User: Which surface of the target does this binder cover? The target is the universal stress protein YxiE.

Target sequence: MAIKTKKILVPLDGSKNSIRGLDMAIHLARQSQGVIVALSVKSVPGIYAIHPLGFLDFNSTKEMKKTLDDAKLRAAKKGIKLITKAVSGDPGYDIARFANNKKNKIDLVVIGARGRSSAKELFLGSVSNYVLHKSKKPVLIVK

Starting binder, a 75-residue minibinder: MTKRYKISLKKGDRTISFVVEVKDDTLTIIVKLPDDDDDDDDDDNYIEVKISAKDDKVETTRGNMTITAEKLEDE

Structure prediction before any mutation:
């Protein structure tokens, strides 16, 4: 039997790479009649982490909100429900942790990544490489 | 021009399949299929395939994994 792809986790940071991952996830969700969980992880330096949700949110919250709002609209144009999640922390660790948490019921992680050349070269960003190796759920990386 | 491909990944007796679109000249994907029943995961549990829109079929094998991309007919 085919593995179910009903709930798809997509890390988003607003980059073209993350949007390629989102577009693939939308395409897969249309096939499975599934939903997308878009996860944005704000990486914060220790010295600047004054209030995780408070006063560090001025400009980055606007950009993050726009990214998540745009993603929600993009999925909706294809008839796909997209749930947004935002956390502060370490992107690779927190993405893998979210996927591996059984309460979240993630079936598949889809990540857009920059690829560079031959099949033996895995020039993934540190985030996608970490998730590829640490996820206990299926992972699809789109280069 | 968008071409559609059926992706089939086989790992032992497990199979995952899905359809992708190749809008540009190529699409490269990496697929990991972890074992549910094995606490001791192998570090070779992912496989990469590059699909060119001119290809009718691409097949790549790594260990006990085989990934096939086959172009779908219109309709």
């Amino acid at each position: 039997m085919a593995i179910k792809t009903k709930k798809i986790l997509v890390p988003l940071d607003g980059s073209k790479n993350s949007i390629r991952g989102l577009d693939m996830a939308i395409h897969l969700a249309r096939q499975s009649q599934g939903v997308i969980v878009a996860l944005s992880v704000k990486s914060v330096p220790g010295i600047y982490a004054i209030h995780p949700l408070g006063f560090l949110d001025f400009n980055s919250t606007k950009e993050m909100k726009k990214t998540l709002d745009d993603a929600k609209l993009r999925a909706a144009k294809k008839g796909i429900k997209l749930i947004t999640k935002a956390v502060s922390g370490d992107p690779g660790y927190d993405i893998a942790r979210f996927a591996n948490n059984k309460k979240n019921k993630i079936d598949l992680v889809v990540i857009g990544a920059r690829g560079r050349s031959s099949a033996k070269e895995l020039f993934l960003g540190s985030v996608s490489n970490y998730v590829l190796h640490k996820s206990k759920k299926p992972v699809l990386i789109v280069k | 021009m968008t071409k559609r491909y059926k992706i089939s990944l086989k790992k032992g007796d497990r199979t995952i399949s899905f359809v992708v679109e190749v809008k540009d000249d190529t699409l490269t994907i990496i697929v990991k299929l972890p074992d549910d029943d094995d606490d001791d995961d192998d570090d070779d549990n992912y496989i990469e395939v590059k699909i060119s829109a001119k290809d009718d079929k691409v097949e790549t094998t790594r260990g006990n994994m085989t990934i096939t991309a086959e172009k779908l007919e219109d309709e």

Expert: It covers the target's last strand, around V139 to I141, nearby helix residues including M24, L28 and L132, and the N-terminus. The binder's third strand pairs with that target strand, backbone to backbone. All structures and binding effects here are computed, not measured.

User: In the first step, what happens to binding with F18A/V19F? Binder F18 rests against target L28 and L140, and V19's backbone hydrogen-bonds to target H27 and Q31.

Expert: Predicted binding gets much weaker. A18 reaches only L28, while F19 touches Q31 but loses both hydrogen bonds. Alanine probably leaves a hydrophobic patch underfilled, though either substitution could be responsible.

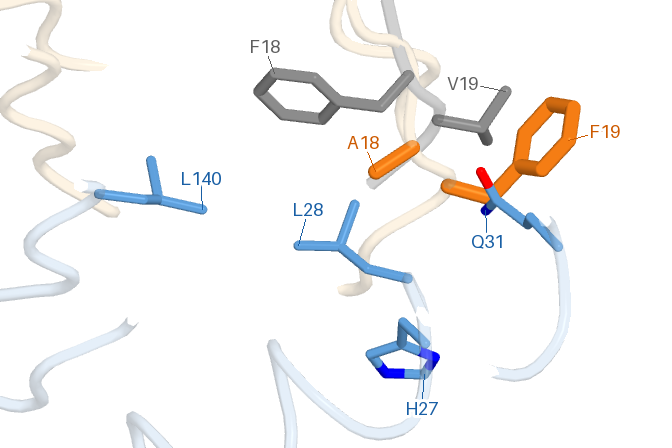
F18A/V19F near target H27, L28, Q31 and L140, with old side chains gray, new ones orange and target residues blue. Each close-up shows one of several predicted models, with close polar atoms joined by dashes; the text counts only contacts that most of the models share.

User: Statement: S17I/F18L/E21P would impair recognition. True? S17 has no stable contact, F18 meets target L28 and L140, and E21 meets target H27.

Expert: Not true; predicted recognition improves, making this the running best. L18 keeps both partners, I17 makes no lasting contact, and P21 touches target M24 as well as H27. Proline's nonpolar ring may suit that helix face, but its contribution isn't isolated.

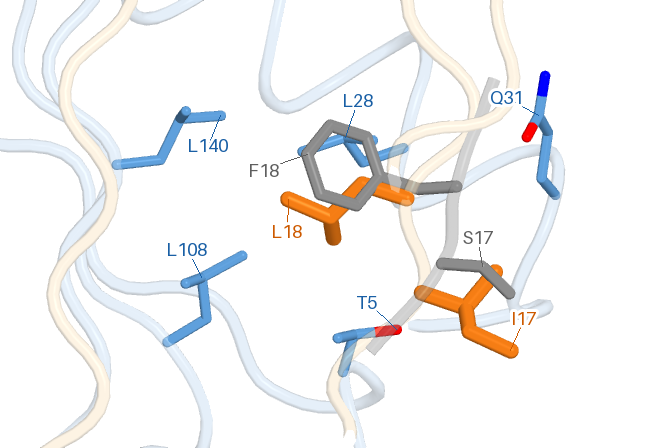
S17I and F18L with target L28, Q31 and L140.

User: How does T15L/L27F/L33F alter recognition? T15 pairs with the backbone of target M1 and I3, L27 grazes target M24 and V142, and L33 lies against target I3 and P138.

Expert: Recognition worsens sharply in the prediction. L15 keeps the pairing and F27 meets M24, but F33 loses I3. A rigid ring may fit poorly between I3 and P138.

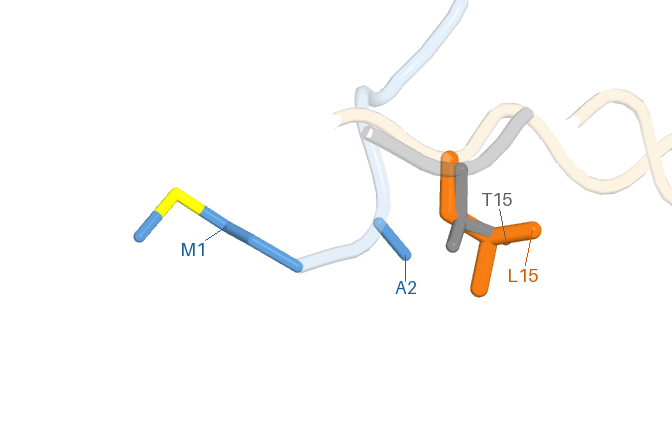
T15L beside target M1 and A2.

User: Rate L18N/L27M as a modification. L18 contacts target L28 and L140; L27 only brushes target M24 and V142.

Expert: Very harmful, most likely. No reliable bound arrangement is predicted, so new contacts can't be read. Burying asparagine's polar amide against leucines is a plausible cause.

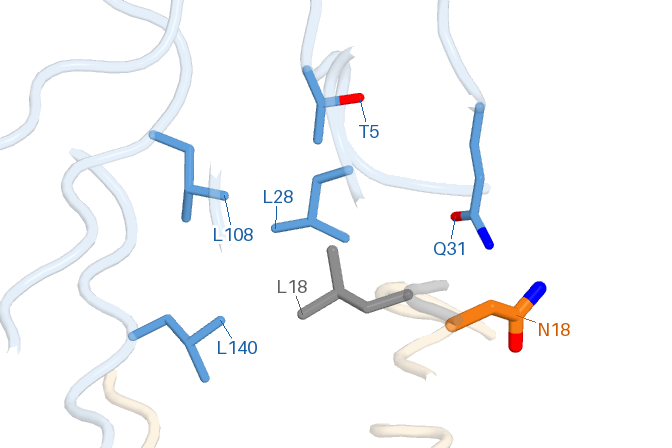
L18N with target L28, L108 and L140.

User: What happens with V31G/K32M? V31 skims target V139 and L140. K32 touches target L132 and V139 and hydrogen-bonds to the backbone of L132, H133 and S135.

Expert: Modelled binding gets far weaker. G31 only skims V139. M32 keeps its packing and its backbone pairing with V139, but lacks the amine for lysine's hydrogen bonds to the helix end. Glycine may also loosen the strand.

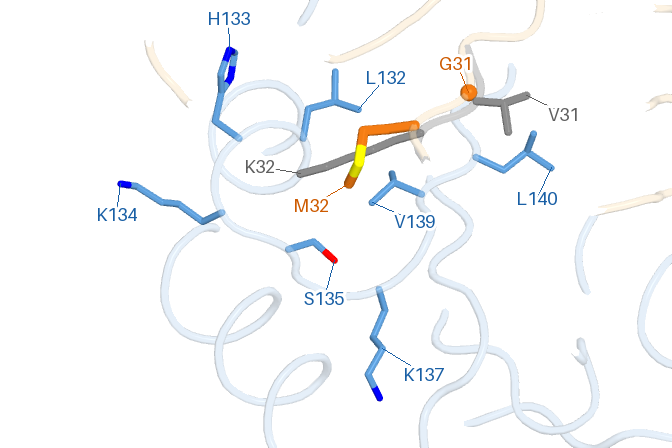
V31G/K32M near target L132, H133, S135 and V139.

User: Statement: I16M/I30V/Y46H would impair recognition. True? I16 touches target T5 and P138, I30 target L132 and I141, and Y46 target L132.

Expert: Not true; predicted recognition stays steady, and the running best stands. All three keep their partners, and M16 adds target I3. These sites seem to tolerate modest changes in shape.

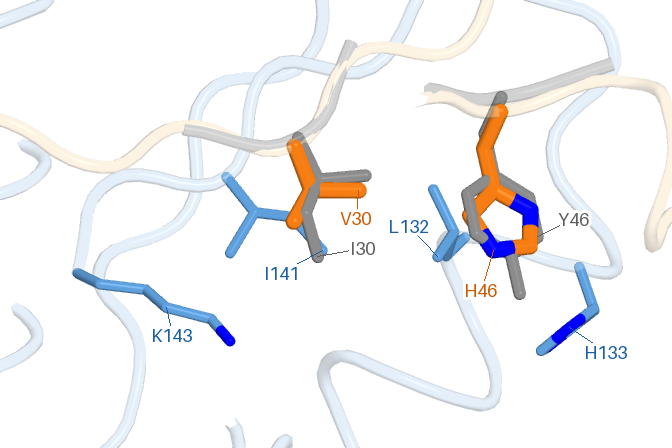
I30V and Y46H with target L132, H133 and I141.

User: How does L27Q/L33Q alter recognition? L27 lightly touches target M24 and V142, while L33 sits against target I3 and P138.

Expert: Predicted recognition worsens greatly. Q27 grazes target V142 and K143, Q33 has no lasting contact, and binder D13 loses its backbone bond to target M1. Polar glutamine probably replaces leucine poorly in these nonpolar surroundings.

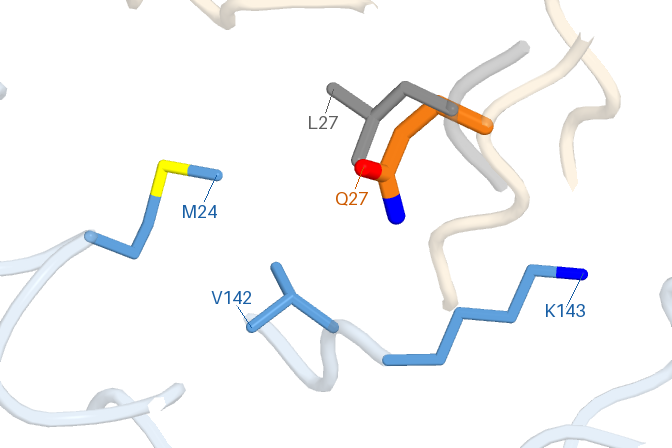
L27Q near target M24, V142 and K143.

User: Rate T15V/D36E. T15 pairs with target M1 and I3; D36 has no stable partner.

Expert: Neutral in the prediction, so neither is kept. V15 retains the pairing and adds target A2, while E36 remains unengaged. Backbone bonds presumably don't need threonine's hydroxyl.

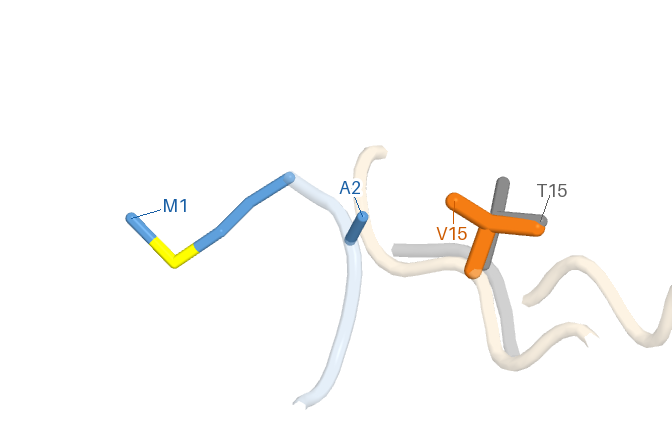
T15V beside target M1 and A2.

User: What happens with T15V/I17T? T15 has that same pairing, and I17 makes no lasting target contact.

Expert: Nothing really; predicted binding is roughly unchanged. V15 again adds target A2, and T17 stays uninvolved. This suggests I17 contributes little to the earlier gain.

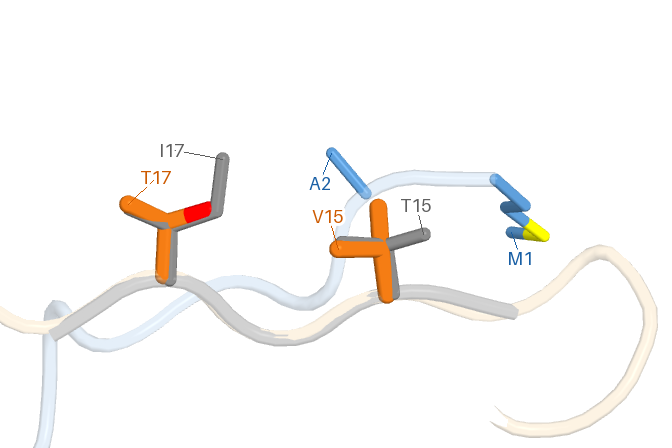
T15V/I17T with target M1 and A2.

User: Statement: R4M/V31A/L33A would impair recognition. True? R4 brushes target H27, V31 brushes target V139 and L140, and L33 contacts target I3 and P138.

Expert: True, predicted recognition is badly impaired. M4 and A31 keep their light contacts, but A33 only grazes P138, and binder P34 loses target K136 and K137. Alanine may be too small to seat this loop.

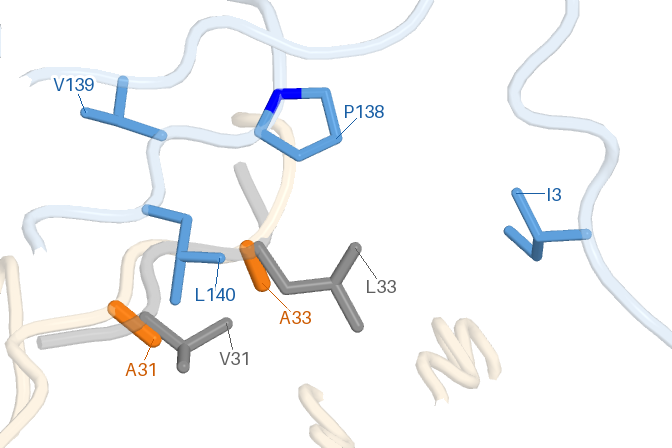
V31A and L33A with target I3, P138, V139 and L140.

User: How does R4N/V20L alter recognition? R4 grazes target H27, and V20 touches target M24.

Expert: Predicted recognition is essentially unchanged, so the running best stays. N4 still grazes H27, and the longer L20 adds target L28 and L140. Binder L18 already covers those, which may limit the benefit.

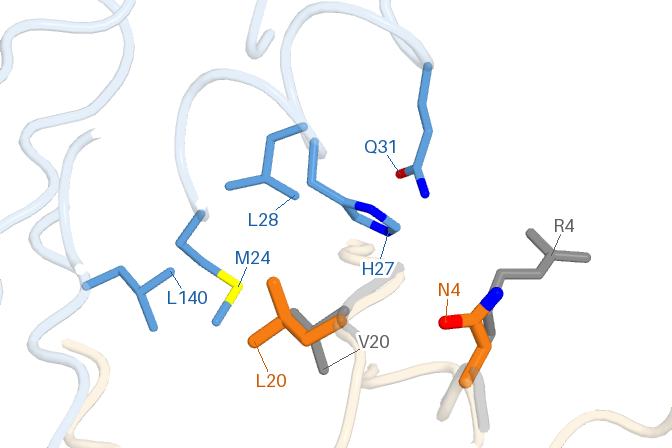
R4N/V20L with target M24, H27, L28 and L140.

User: Rate L18T/V31S. L18 lies against target L28 and L140, and V31 skims target V139 and L140.

Expert: Very harmful, by prediction, with no dependable bound structure. Both put small polar groups near target L140, plausibly spoiling hydrophobic packing.

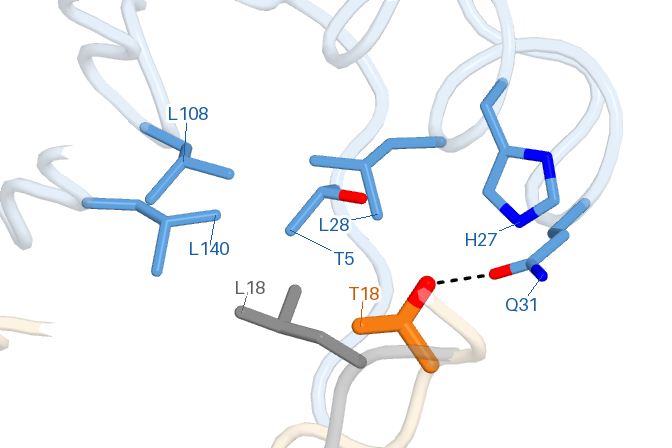
L18T near target L28, L108 and L140.

User: What happens with P21S/I30M? P21 touches target M24 and H27; I30 touches target L132 and I141.

Expert: Predicted binding gets much weaker. S21 only brushes H27, while M30 adds target L122 and L124, so extra contacts guarantee nothing. Losing proline's packing may matter, or flexible methionine may support the strand less well than a branched residue.

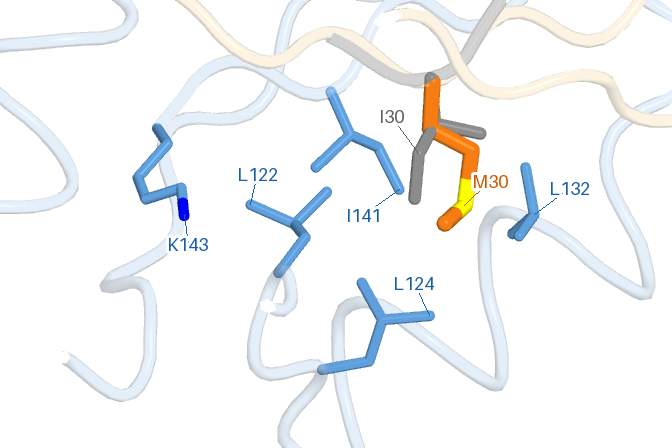
I30M among target L122, L124, L132 and I141.

User: Statement: R14L/T15I/K32T would impair recognition. True? R14 grazes target M1 and I3, T15 pairs with them, and K32 bonds to the backbone of target L132, H133 and S135.

Expert: True, and severely; the prediction finds no trustworthy complex. Threonine is probably too short to make lysine's hydrogen bonds, although the other substitutions may contribute.

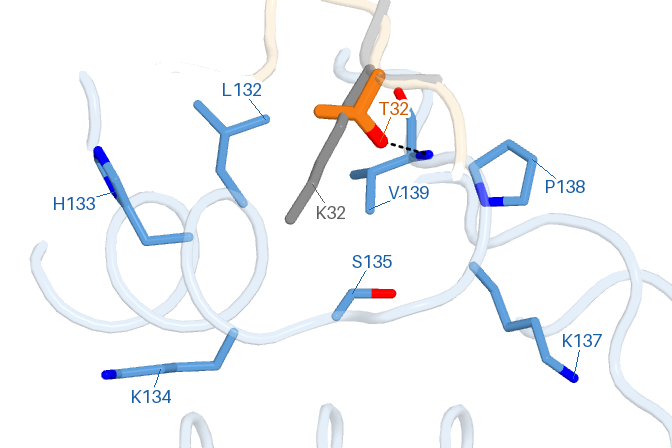
K32T near target L132, H133, S135 and V139.

User: How does I16L/A53K alter recognition? I16 touches target T5 and P138, and A53 has no stable partner.

Expert: Predicted recognition improves, and both join the running best. L16 touches target I3 instead, while K53 makes no lasting contact. The contacts don't explain the gain, since M16 also reaches I3 in a neutral step.

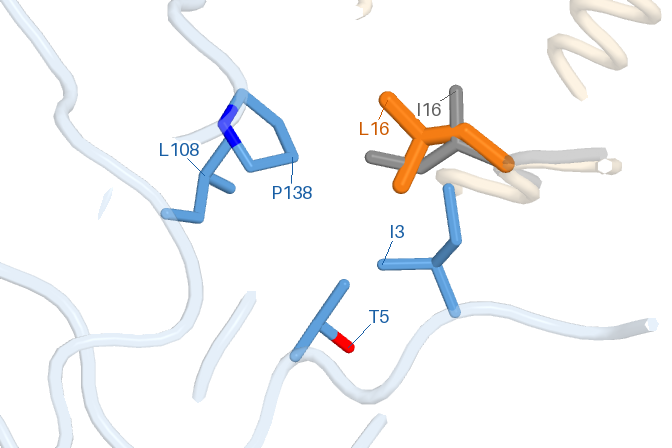
I16L with target I3, T5 and P138.

User: Rate Y46I/E73P. Y46 rests against target L132, and E73 has no stable partner.

Expert: Beneficial in the prediction, and both carry forward. I46 touches target L132 and H133, while P73 stays unengaged. Binder I30 regains target I141, lost in the previous step, though binder D38 loses a salt bridge to target K136. Compact isoleucine may fit the helix better, but an indirect effect of P73 is possible.

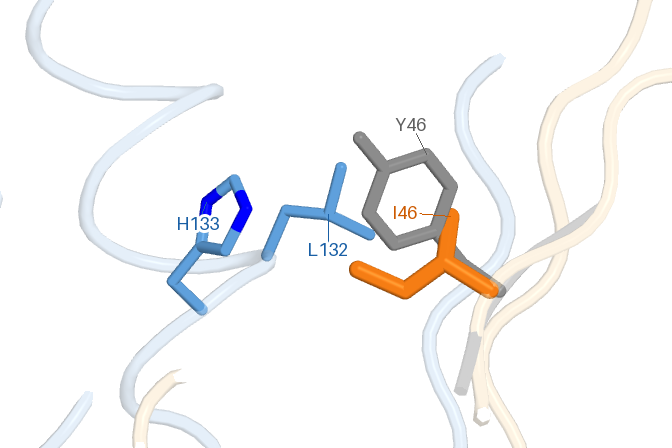
Y46I beside target L132 and H133.

User: What happens with D37N/T68V? Neither residue holds a target contact.

Expert: Predicted binding is about the same, so neither is kept. The new residues also stay unengaged, which likely explains it.

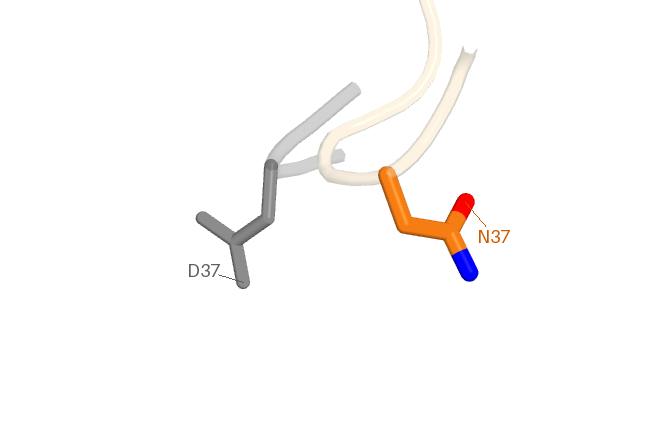
D37N, with no target residue close enough to draw.

User: Which design is best overall?

Expert: The one carrying I16L/S17I/F18L/E21P/Y46I/A53K/E73P. It is predicted to bind far better than the start, with a confidently modelled interface.

Its sequence: MTKRYKISLKKGDRTLILVVPVKDDTLTIIVKLPDDDDDDDDDDNIIEVKISKKDDKVETTRGNMTITAEKLPDE

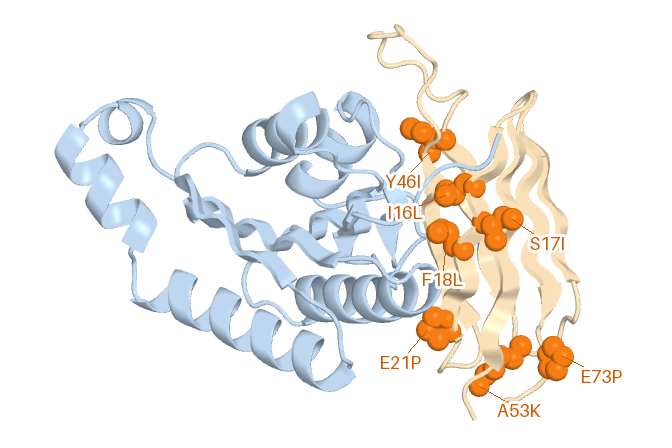
The whole final complex, target pale blue and binder pale orange, with side chains that differ from the start as orange spheres.

User: What does this target want from a binder?

Expert: The predictions favor backbone pairing in two places: binder T28, I30 and K32 with target K143, I141 and V139, and binder D13 and T15 with the target's N-terminus. They favor lysine at binder 32, bonding to the helix end at target L132 to S135.

Around these, they favor medium-sized nonpolar side chains: binder L18 against target L28, P21 against M24 and H27, I30 and I46 against L132, L16 against I3, and L33 between I3 and P138. Binder positions 15, 17 and 20 tolerate some variation.

They argue against small or polar residues at binder 18, against replacing K32 or L33, and against P21S/I30M. Keeping L27 and V31 also looks prudent despite their light contacts. Every step combines substitutions, so each single-position preference remains an inference.